The target is a polyketide cyclase/dehydrase/lipid transport protein from Roseobacteraceae.

Target sequence: MAEVTTKRTINAPAEEVWASLDDYAHIATWNPNITGSRLMPGSSETGLGAMRQCDLKADGSQYLRERISEYVPGRKLVIDIYETTMPMKNMVGVFEVRPLGPNRSELSFSMRFTPPMGPVGLLMLPMMKPKLRRLMAKVVEGNAQHVERAAA

Starting nanobody, numbered sequentially along its chain: QVQLQESGGGLVQAGGSLRLSCAASGSISRILRMGWYRQAPGKEREFVATINSSGSPDYADSVKGRFTISRDNAKNTVYLQMNSLKPEDTAVYYCAVRTYDSSRGGTFDDYWGQGTQVTVSS

Backbone model:
């Protein structure tokens, strides 16, 4: 099981960062890698077991279907990717929000995964991680810009 | 749209107490922090106290130990208990509420009450 983590200081209170994450259906509002998002039929709006689809292309041809597997209100969100058009396996995303002061917080985003292609993928891991980290950094940067700008 | 209804202001002698209330109503999105600000004549509006949705308060140094903020999330109401009042506390006290509205692309909005006068006589 491999893991990559990125972090970002955000000039906003932790509850505002959390509100943006907890708005589960609308991740496309702040995640630049997602072109559209919606709850799956029958899903709760948020909380343990809530399910969404995140589109990676505007025509809907590439997507992630995700379920909240751990939910600690105000602090932590663990999301299992249970179906995807991407060639990745066993992906789990973890968001954590830590207050640094009344108007400052830290957002952490971790991705856990099984490398593709079995033993060959394990040997390729040192090359894969920097690329994944760059993609993930856009996610936390997008959230920070959204939350800091929206409060103006 | 959120409407704020303030109450509890008035005239009190120094050393006395007042309790302010502010109830939020209307088309209510997710309410985040609620708080109180005040403005004395000829001065800029200043922070008094806030309380976030989990009940964690924050106070201006000038009121610590004398004022207590609390909230009732079931009633969407914030309270300010003001004890040991001083003439320097004389001001119009404004209720303020911040909300998160997912239907407008994830916006944070600030709403302000009309203000309630607190006058502390020596």
């Amino acid at each position: 099981m491999a893991e990559v983590t990125t972090k970002r200081t955000i000039n906003a209170p932790a509850e505002e960062v959390w509100a943006s994450l907890d708005d589960y259906a609308h991740i496309a509002t702040w995640n630049p890698n997602i072109t559209g998002s919606r709850l799956m039929p029958g899903s709760s709006e948020t909380g343990l077991g809530a399910m969404r689809q995140c589109d990676l292309k505007a025509d809907g041809s590439q997507y992630l279907r995700e379920r909240i597997s751990e939910y600690v209100p105000g602090r932590k969100l663990v999301i299992d990717i249970y179906e995807t058009t991407m060639p990745m396996k066993n992906m789990v995303g973890v968001f954590e929000v830590r207050p640094l002061g009344p108007n400052r917080s830290e957002l952490s985003f971790s991705m856990r995964f099984t490398p593709p292609m079995g033993p060959v993928g394990l040997l390729m891991l040192p090359m894969m991680k920097p690329k994944l980290r760059r993609l993930m950094a856009k996610v936390v940067e997008g959230n920070a810009q959204h939350v800091e700008r929206a409060a103006a | 749209q959120v409407q704020l209804q303030e109450s509890g202001g008035g005239l009190v002698q120094a050393g006395g107490s007042l309790r302010l209330s502010c109830a939020a109503s209307g088309s209510i999105s997710r309410i985040l922090r609620m708080g109180w600000y005040r403005q004395a004549p000829g001065k800029e509006r200043e922070f008094v106290a806030t309380i976030n949705s989990s009940g964690s308060p924050d106070y201006a140094d000038s009121v610590k130990g004398r004022f207590t903020i609390s909230r009732d999330n079931a009633k969407n109401t914030v309270y300010l208990q003001m004890n040991s009042l001083k003439p320097e506390d004389t001001a119009v006290y404004y209720c303020a509420v911040r909300t998160y509205d997912s239907s407008r692309g994830g916006t944070f909005d600030d709403y302000w009450g009309q203000g309630t006068q607190v006058t502390v006589s020596s």

Every structure here, and every gain, loss or tie in binding, is a computational estimate rather than a measurement.

## Mutant 1: Ser102

Does changing the binder's serine 102 to tyrosine give tighter binding than the starting design, our first incumbent? No, predicted binding is far weaker. In CDR3, serine only brushes the target's Asp23 and His26. Tyrosine rests against Asp23 and hydrogen-bonds to neighboring Asp22, while binder Leu32 replaces Arg30 against target Ala19. These contacts do not explain so large a loss.

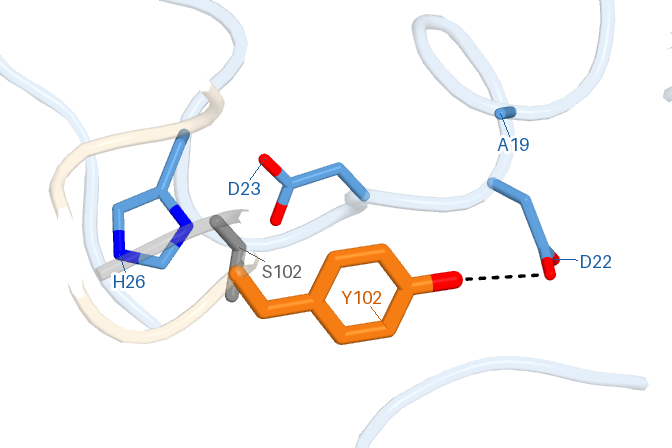
Serine 102 to tyrosine, with the old side chain gray, the new one orange, and target Ala19, Asp22, Asp23 and His26 blue. Dashes in these pictures mark polar contacts in a single prediction; the text goes by what most predictions agree on, which may be fewer bonds.

## Mutant 2: Arg98

Will the target be held less tightly after changing arginine 98 to phenylalanine? Yes, far less tightly, by prediction. This CDR3 arginine forms a salt bridge with Glu16 on a target helix. An uncharged ring cannot replace that pairing, which may be why the mutant has no reliable placement on the target.

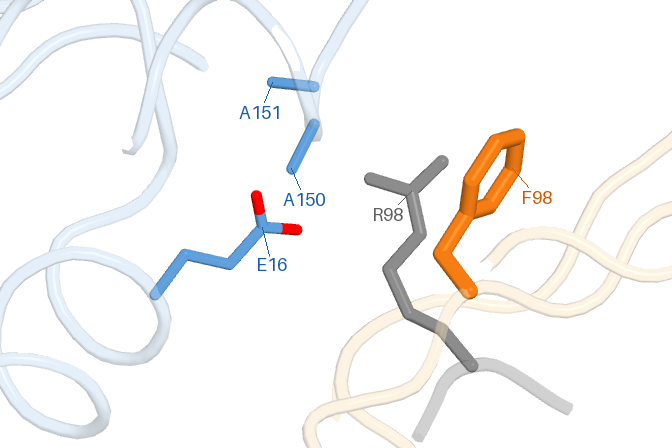
Arginine 98 to phenylalanine, with target Glu16, Ala150 and Ala151.

## Mutant 3: Asp58

Is aspartate 58 to asparagine affinity-enhancing, affinity-reducing or neutral? It is computed to be about neutral. In CDR2, aspartate grazes the target's Pro102, and asparagine sits more fully against it. Removing the charge and adding this contact brings no clear benefit, so Asp58 stays.

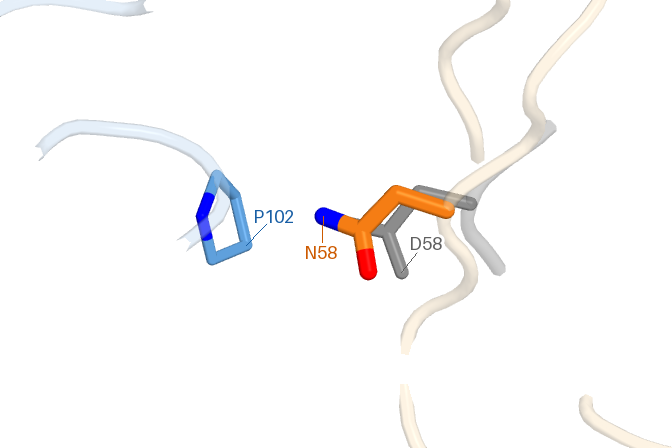
Aspartate 58 to asparagine, with target Pro102.

## Mutant 4: Leu32

Does leucine 32 to arginine leave binding better or worse than the incumbent's? Far worse, according to the prediction. This CDR1 leucine lightly touches target Glu15, Glu16 and Ala19. A positive charge might seem suited to the glutamates, yet the mutant cannot be placed with confidence. Perhaps the long, charged chain is hard to accommodate beside the binder's own Arg33.

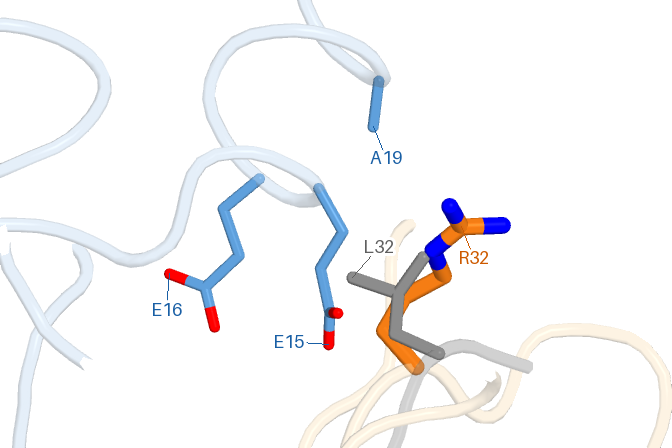
Leucine 32 to arginine, with target Glu15, Glu16 and Ala19.

## Mutant 5: Gly106

Would glycine 106 to proline give the target a stronger partner? No, a weaker one is expected. The backbone of this CDR3 glycine hydrogen-bonds to target His146, whereas proline keeps no lasting contact. Proline lacks a backbone amide hydrogen and restricts how a loop bends, and either could cost the bond.

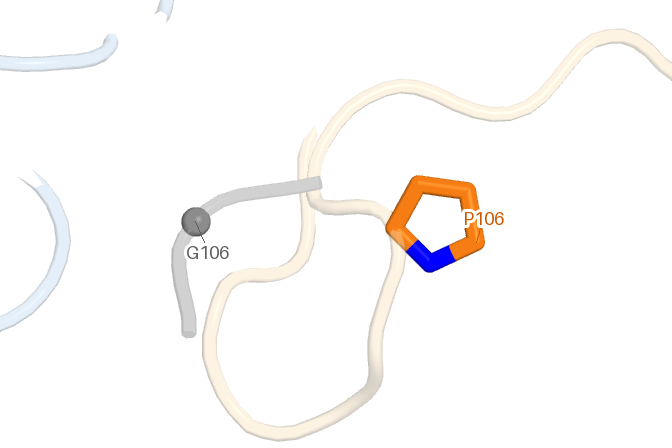
Glycine 106 to proline, with the old binder laid onto the new pose and no target residue close enough to draw.

## Mutant 6: Ser53 and Phe108

Does a mutant combining serine 53 to arginine and phenylalanine 108 to leucine bind more tightly than the incumbent? No, modelled binding is weaker. In CDR2, Ser53 hydrogen-bonds to target Glu15 through both backbone and side chain, but arginine hardly reaches it. In CDR3, the smaller Leu108 keeps target Glu16 and Ala150 but trades Val147 for Ala151.

The binder shifts, bringing its Leu32 against target Glu16. Its Arg30 leaves target Ala19, and its Arg33 and Tyr100 lose hydrogen bonds to target Glu15 and Asp23, respectively. The lost bonds plausibly matter, though neither substitution can be blamed alone.

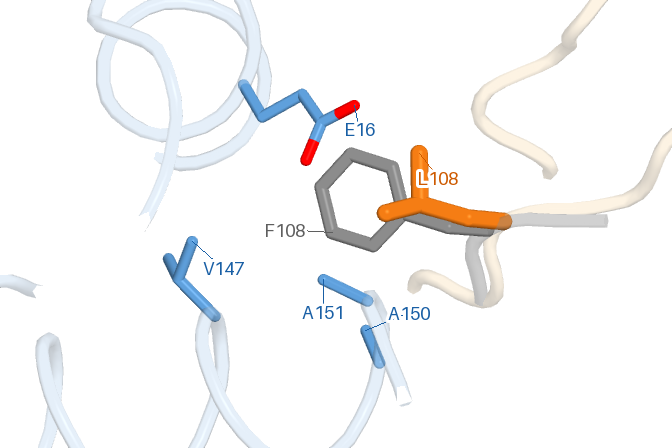
Phenylalanine 108 to leucine, with target Glu16, Val147, Ala150 and Ala151.

## Mutant 7: Ser56

Will the target be bound less tightly after changing serine 56 to tyrosine? No, the prediction is tighter binding, and this mutant becomes the incumbent. The CDR2 serine has no consistent contact, while tyrosine lies against Pro102 in a target loop. Aromatic rings often pair well with proline.

The binder also repositions: its Leu32 meets target Glu16, its Asn52 meets target Pro13, and its Thr50 hydrogen-bonds to target Asn103. Together these gains seem to outweigh binder Arg30 leaving target Ala19 and Asp22, salt bridge included.

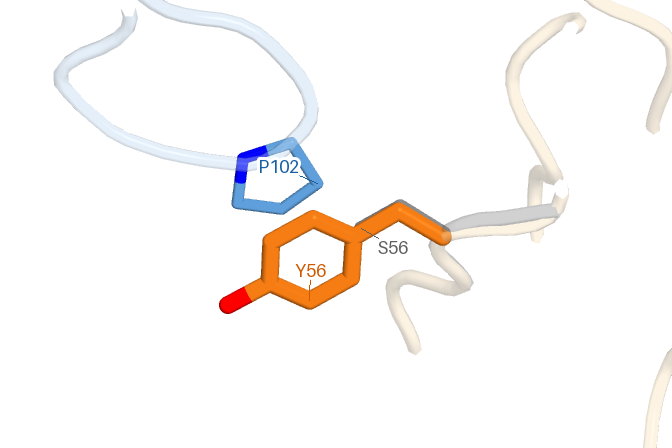
Serine 56 to tyrosine, with target Pro102 and the old binder laid onto the new pose.

## Mutant 8: Leu32 and Asp110

Do leucine 32 to arginine and aspartate 110 to valine together raise affinity, lower it or leave it alone? They sharply lower predicted affinity. In the incumbent, Leu32 leans on target Glu16, and Asp110 in CDR3 hydrogen-bonds to the backbone of target Ala151. Valine's side chain cannot make that bond, and no dependable pose emerges. Arg32 is already harmful alone in the starting design, so valine's share is unclear.

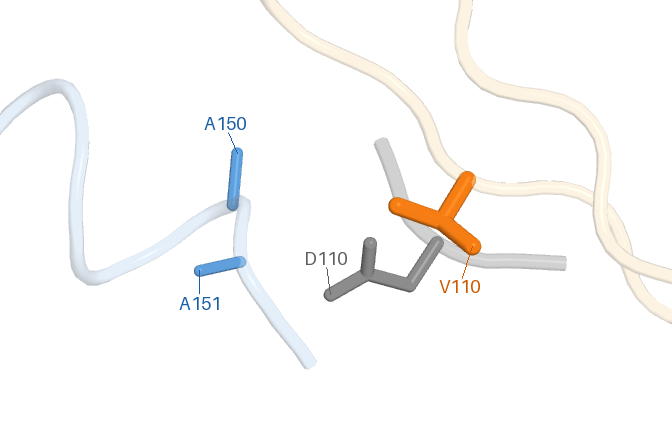
Aspartate 110 to valine, with target Ala150 and Ala151.

## Mutant 9: Ser53

Is binding better or worse after changing serine 53 to phenylalanine? It is computed to be far worse. The hydroxyl that bonds to target Glu15 is gone, and the binder's placement becomes uncertain. The bulky ring may fit poorly among its present CDR2 neighbors.

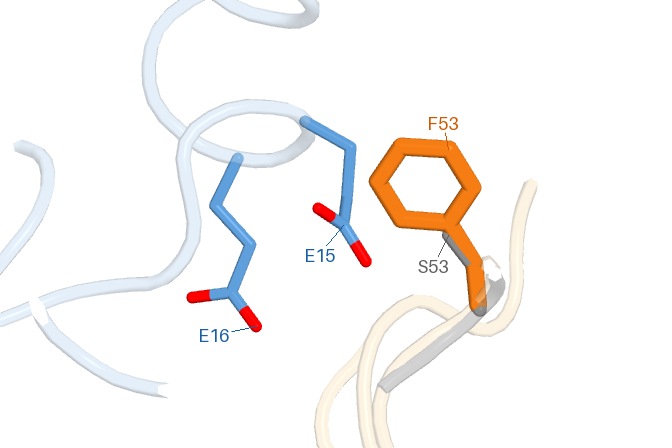
Serine 53 to phenylalanine, laid onto the earlier design's pose, with target Glu15 and Glu16.

## Mutant 10: Ser53 and Ser102

Could serine 53 to arginine plus serine 102 to tyrosine make a stronger partner than the incumbent? No, a much weaker one is predicted. Arg53 keeps the backbone bond to target Glu15 and lies against it, but lacks serine's side-chain bond. Ser102 hydrogen-bonds to target Asp23 in this incumbent, whereas tyrosine merely rests there. Small hydroxyl groups may suit these carboxylates better, though the two effects cannot be separated.

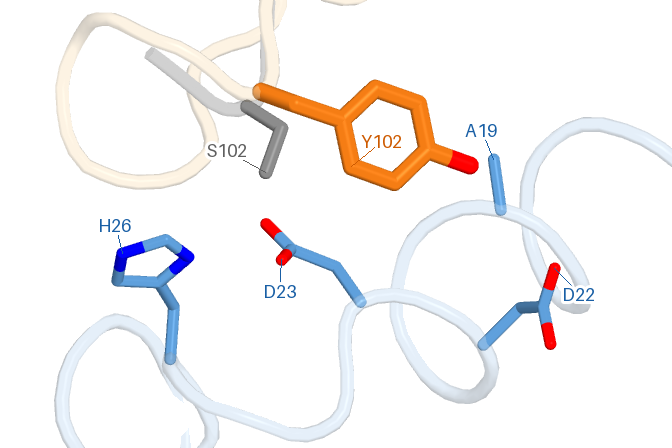
Serine 102 to tyrosine, with target Ala19, Asp22, Asp23 and His26.

## Mutant 11: Arg98

Does arginine 98 to alanine tighten binding? No, it weakens it in the model. Arg98 now pairs with target Glu16 and also hydrogen-bonds to the backbone of target Val147 and Arg149. Alanine only skims target Ala150, and binder Asp110 loses its bond to target Ala151. Both a large and a small nonpolar replacement fall short, suggesting that arginine's charge and reach matter.

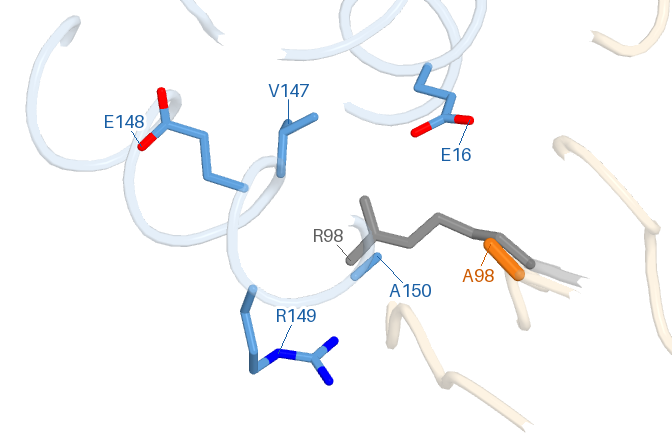
Arginine 98 to alanine, with target Glu16, Val147, Arg149 and Ala150.

## Mutant 12: Tyr56 and Gly106

Will the hold on the target loosen with tyrosine 56 to alanine and glycine 106 to asparagine? Yes, it is expected to loosen greatly. Neither new residue maintains a contact, so the ring on target Pro102 and the backbone bond to target His146 both disappear. The binder moves, its Asn52 and Ser102 lose bonds to target Glu15 and Asp23, and its Tyr100 leaves target Ser20. Either substitution could contribute.

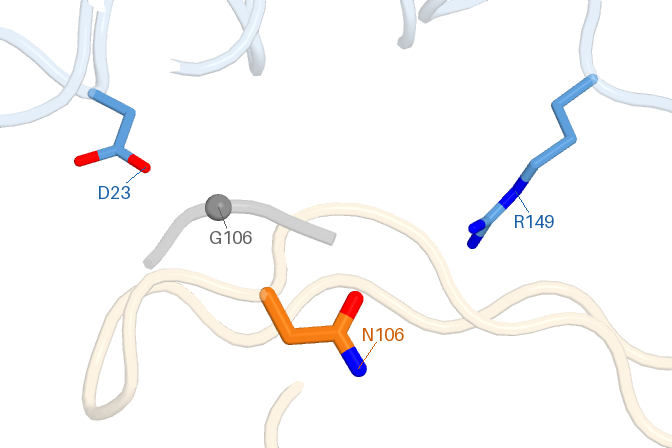
Glycine 106 to asparagine, with target Asp23 and Arg149.

## Mutant 13: Asn52

How would you classify asparagine 52 to tyrosine: enhancing, reducing or neutral? It reduces computed affinity. This CDR2 asparagine touches target Pro13 and hydrogen-bonds to target Glu15. Tyrosine keeps Pro13 but exchanges Glu15 for Pro102, bonding to its backbone.

Although binder Asp110 gains contact with target Ala150, binder Thr50 and Asp58 lose their bonds to target Asn103, as does Arg98 to target Arg149. The larger side chain seems to disturb more than it adds.

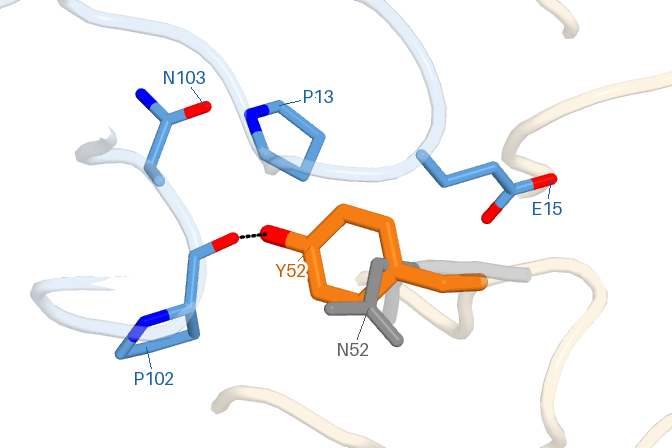
Asparagine 52 to tyrosine, with target Pro13, Glu15, Pro102 and Asn103.

## Mutant 14: Asn52 and Ser53

Do asparagine 52 to threonine and serine 53 to phenylalanine leave binding better or worse? Better, by prediction, and both join Tyr56 in a new incumbent. Thr52 stays against target Pro13, and Phe53 retains the backbone bond to target Glu15. Both positions give up side-chain bonds to Glu15, but binder Ser54 now supplies one. Binder Arg33 also bonds to target Asn103, and Tyr56 extends onto target Gly101.

Since Phe53 alone is strongly unfavorable, the compact threonine apparently helps the loop accommodate it. Threonine's effect without Phe53 is untested.

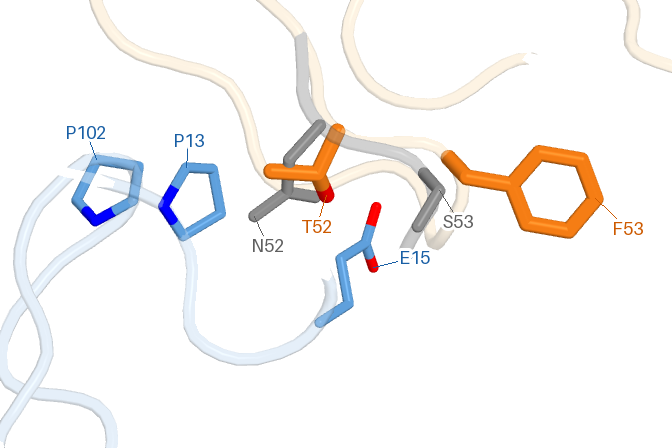
Asparagine 52 to threonine and serine 53 to phenylalanine, with target Pro13, Glu15 and Pro102.

## Mutant 15: Tyr100 and Phe108

Would tyrosine 100 to lysine with phenylalanine 108 to leucine offer the target a stronger partner? No, the modelled partner is far weaker. In CDR3, Tyr100 covers target Ala19, Ser20 and Asp23, hydrogen-bonding to the last, while Phe108 nestles against target Glu16, Ser20, His146 and Val147. Without them, no trustworthy pose is found. Broad rings probably fit these helical surfaces better, though their separate contributions are unknown.

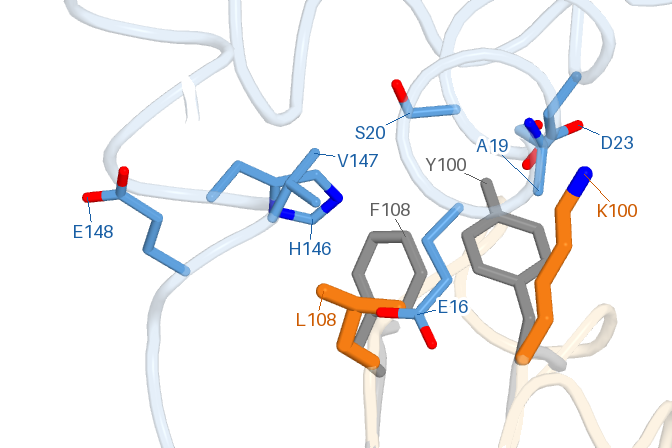
Tyrosine 100 to lysine and phenylalanine 108 to leucine, laid onto the earlier design's pose, with target Glu16, Ala19, Ser20, Asp23, His146 and Val147.

## What the predictions favor

The best design is mutant 14, carrying serine 56 to tyrosine, asparagine 52 to threonine and serine 53 to phenylalanine. It is predicted to bind far better than the start, with a confidently modelled interface.

Final sequence: QVQLQESGGGLVQAGGSLRLSCAASGSISRILRMGWYRQAPGKEREFVATITFSGYPDYADSVKGRFTISRDNAKNTVYLQMNSLKPEDTAVYYCAVRTYDSSRGGTFDDYWGQGTQVTVSS

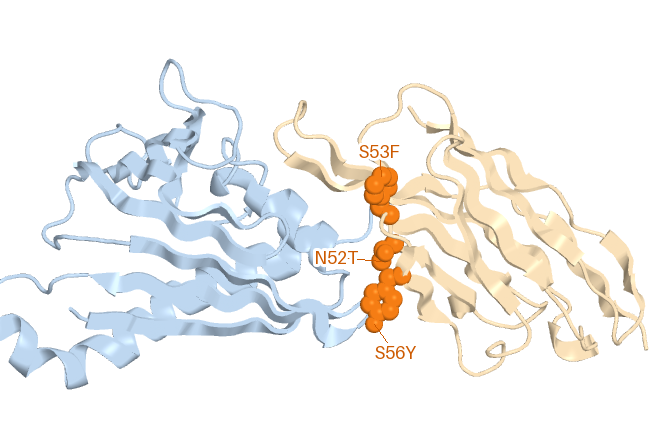
The whole final complex, with the target pale blue, the binder pale orange and side chains that differ from the start as orange spheres.

Against the target's helices, the predictions favor positive charge and aromatic surface: binder Arg33 and Arg98 pair with target Glu16, Leu32 rests beside it, and Tyr100 and Phe108 spread over the neighboring surface. They also favor small residues within CDR3, where Ser102 bonds to target Asp23 and the backbones of Gly105 and Gly106 bond to target Thr29 and His146.

In CDR2, they favor a ring at position 56 against target Gly101 and Pro102, with polar Thr50 and Asp58 bonding to target Asn103, though asparagine at 58 does about as well in the starting design. Target Pro13 suits a compact residue at binder position 52, and target Glu15 takes hydrogen bonds from the binder's backbone at 53 and a nearby hydroxyl.

The predictions discourage arginine at 32, nonpolar replacements at 98, tyrosine at 52 or 102, proline at 106, and removing the rings at 100 and 108 together. Arginine at 53 and asparagine at 106 are suspect, but appear only in double mutants. Neighbors are best judged together, since phenylalanine at 53 is disfavored beside Asn52 and favored beside Thr52.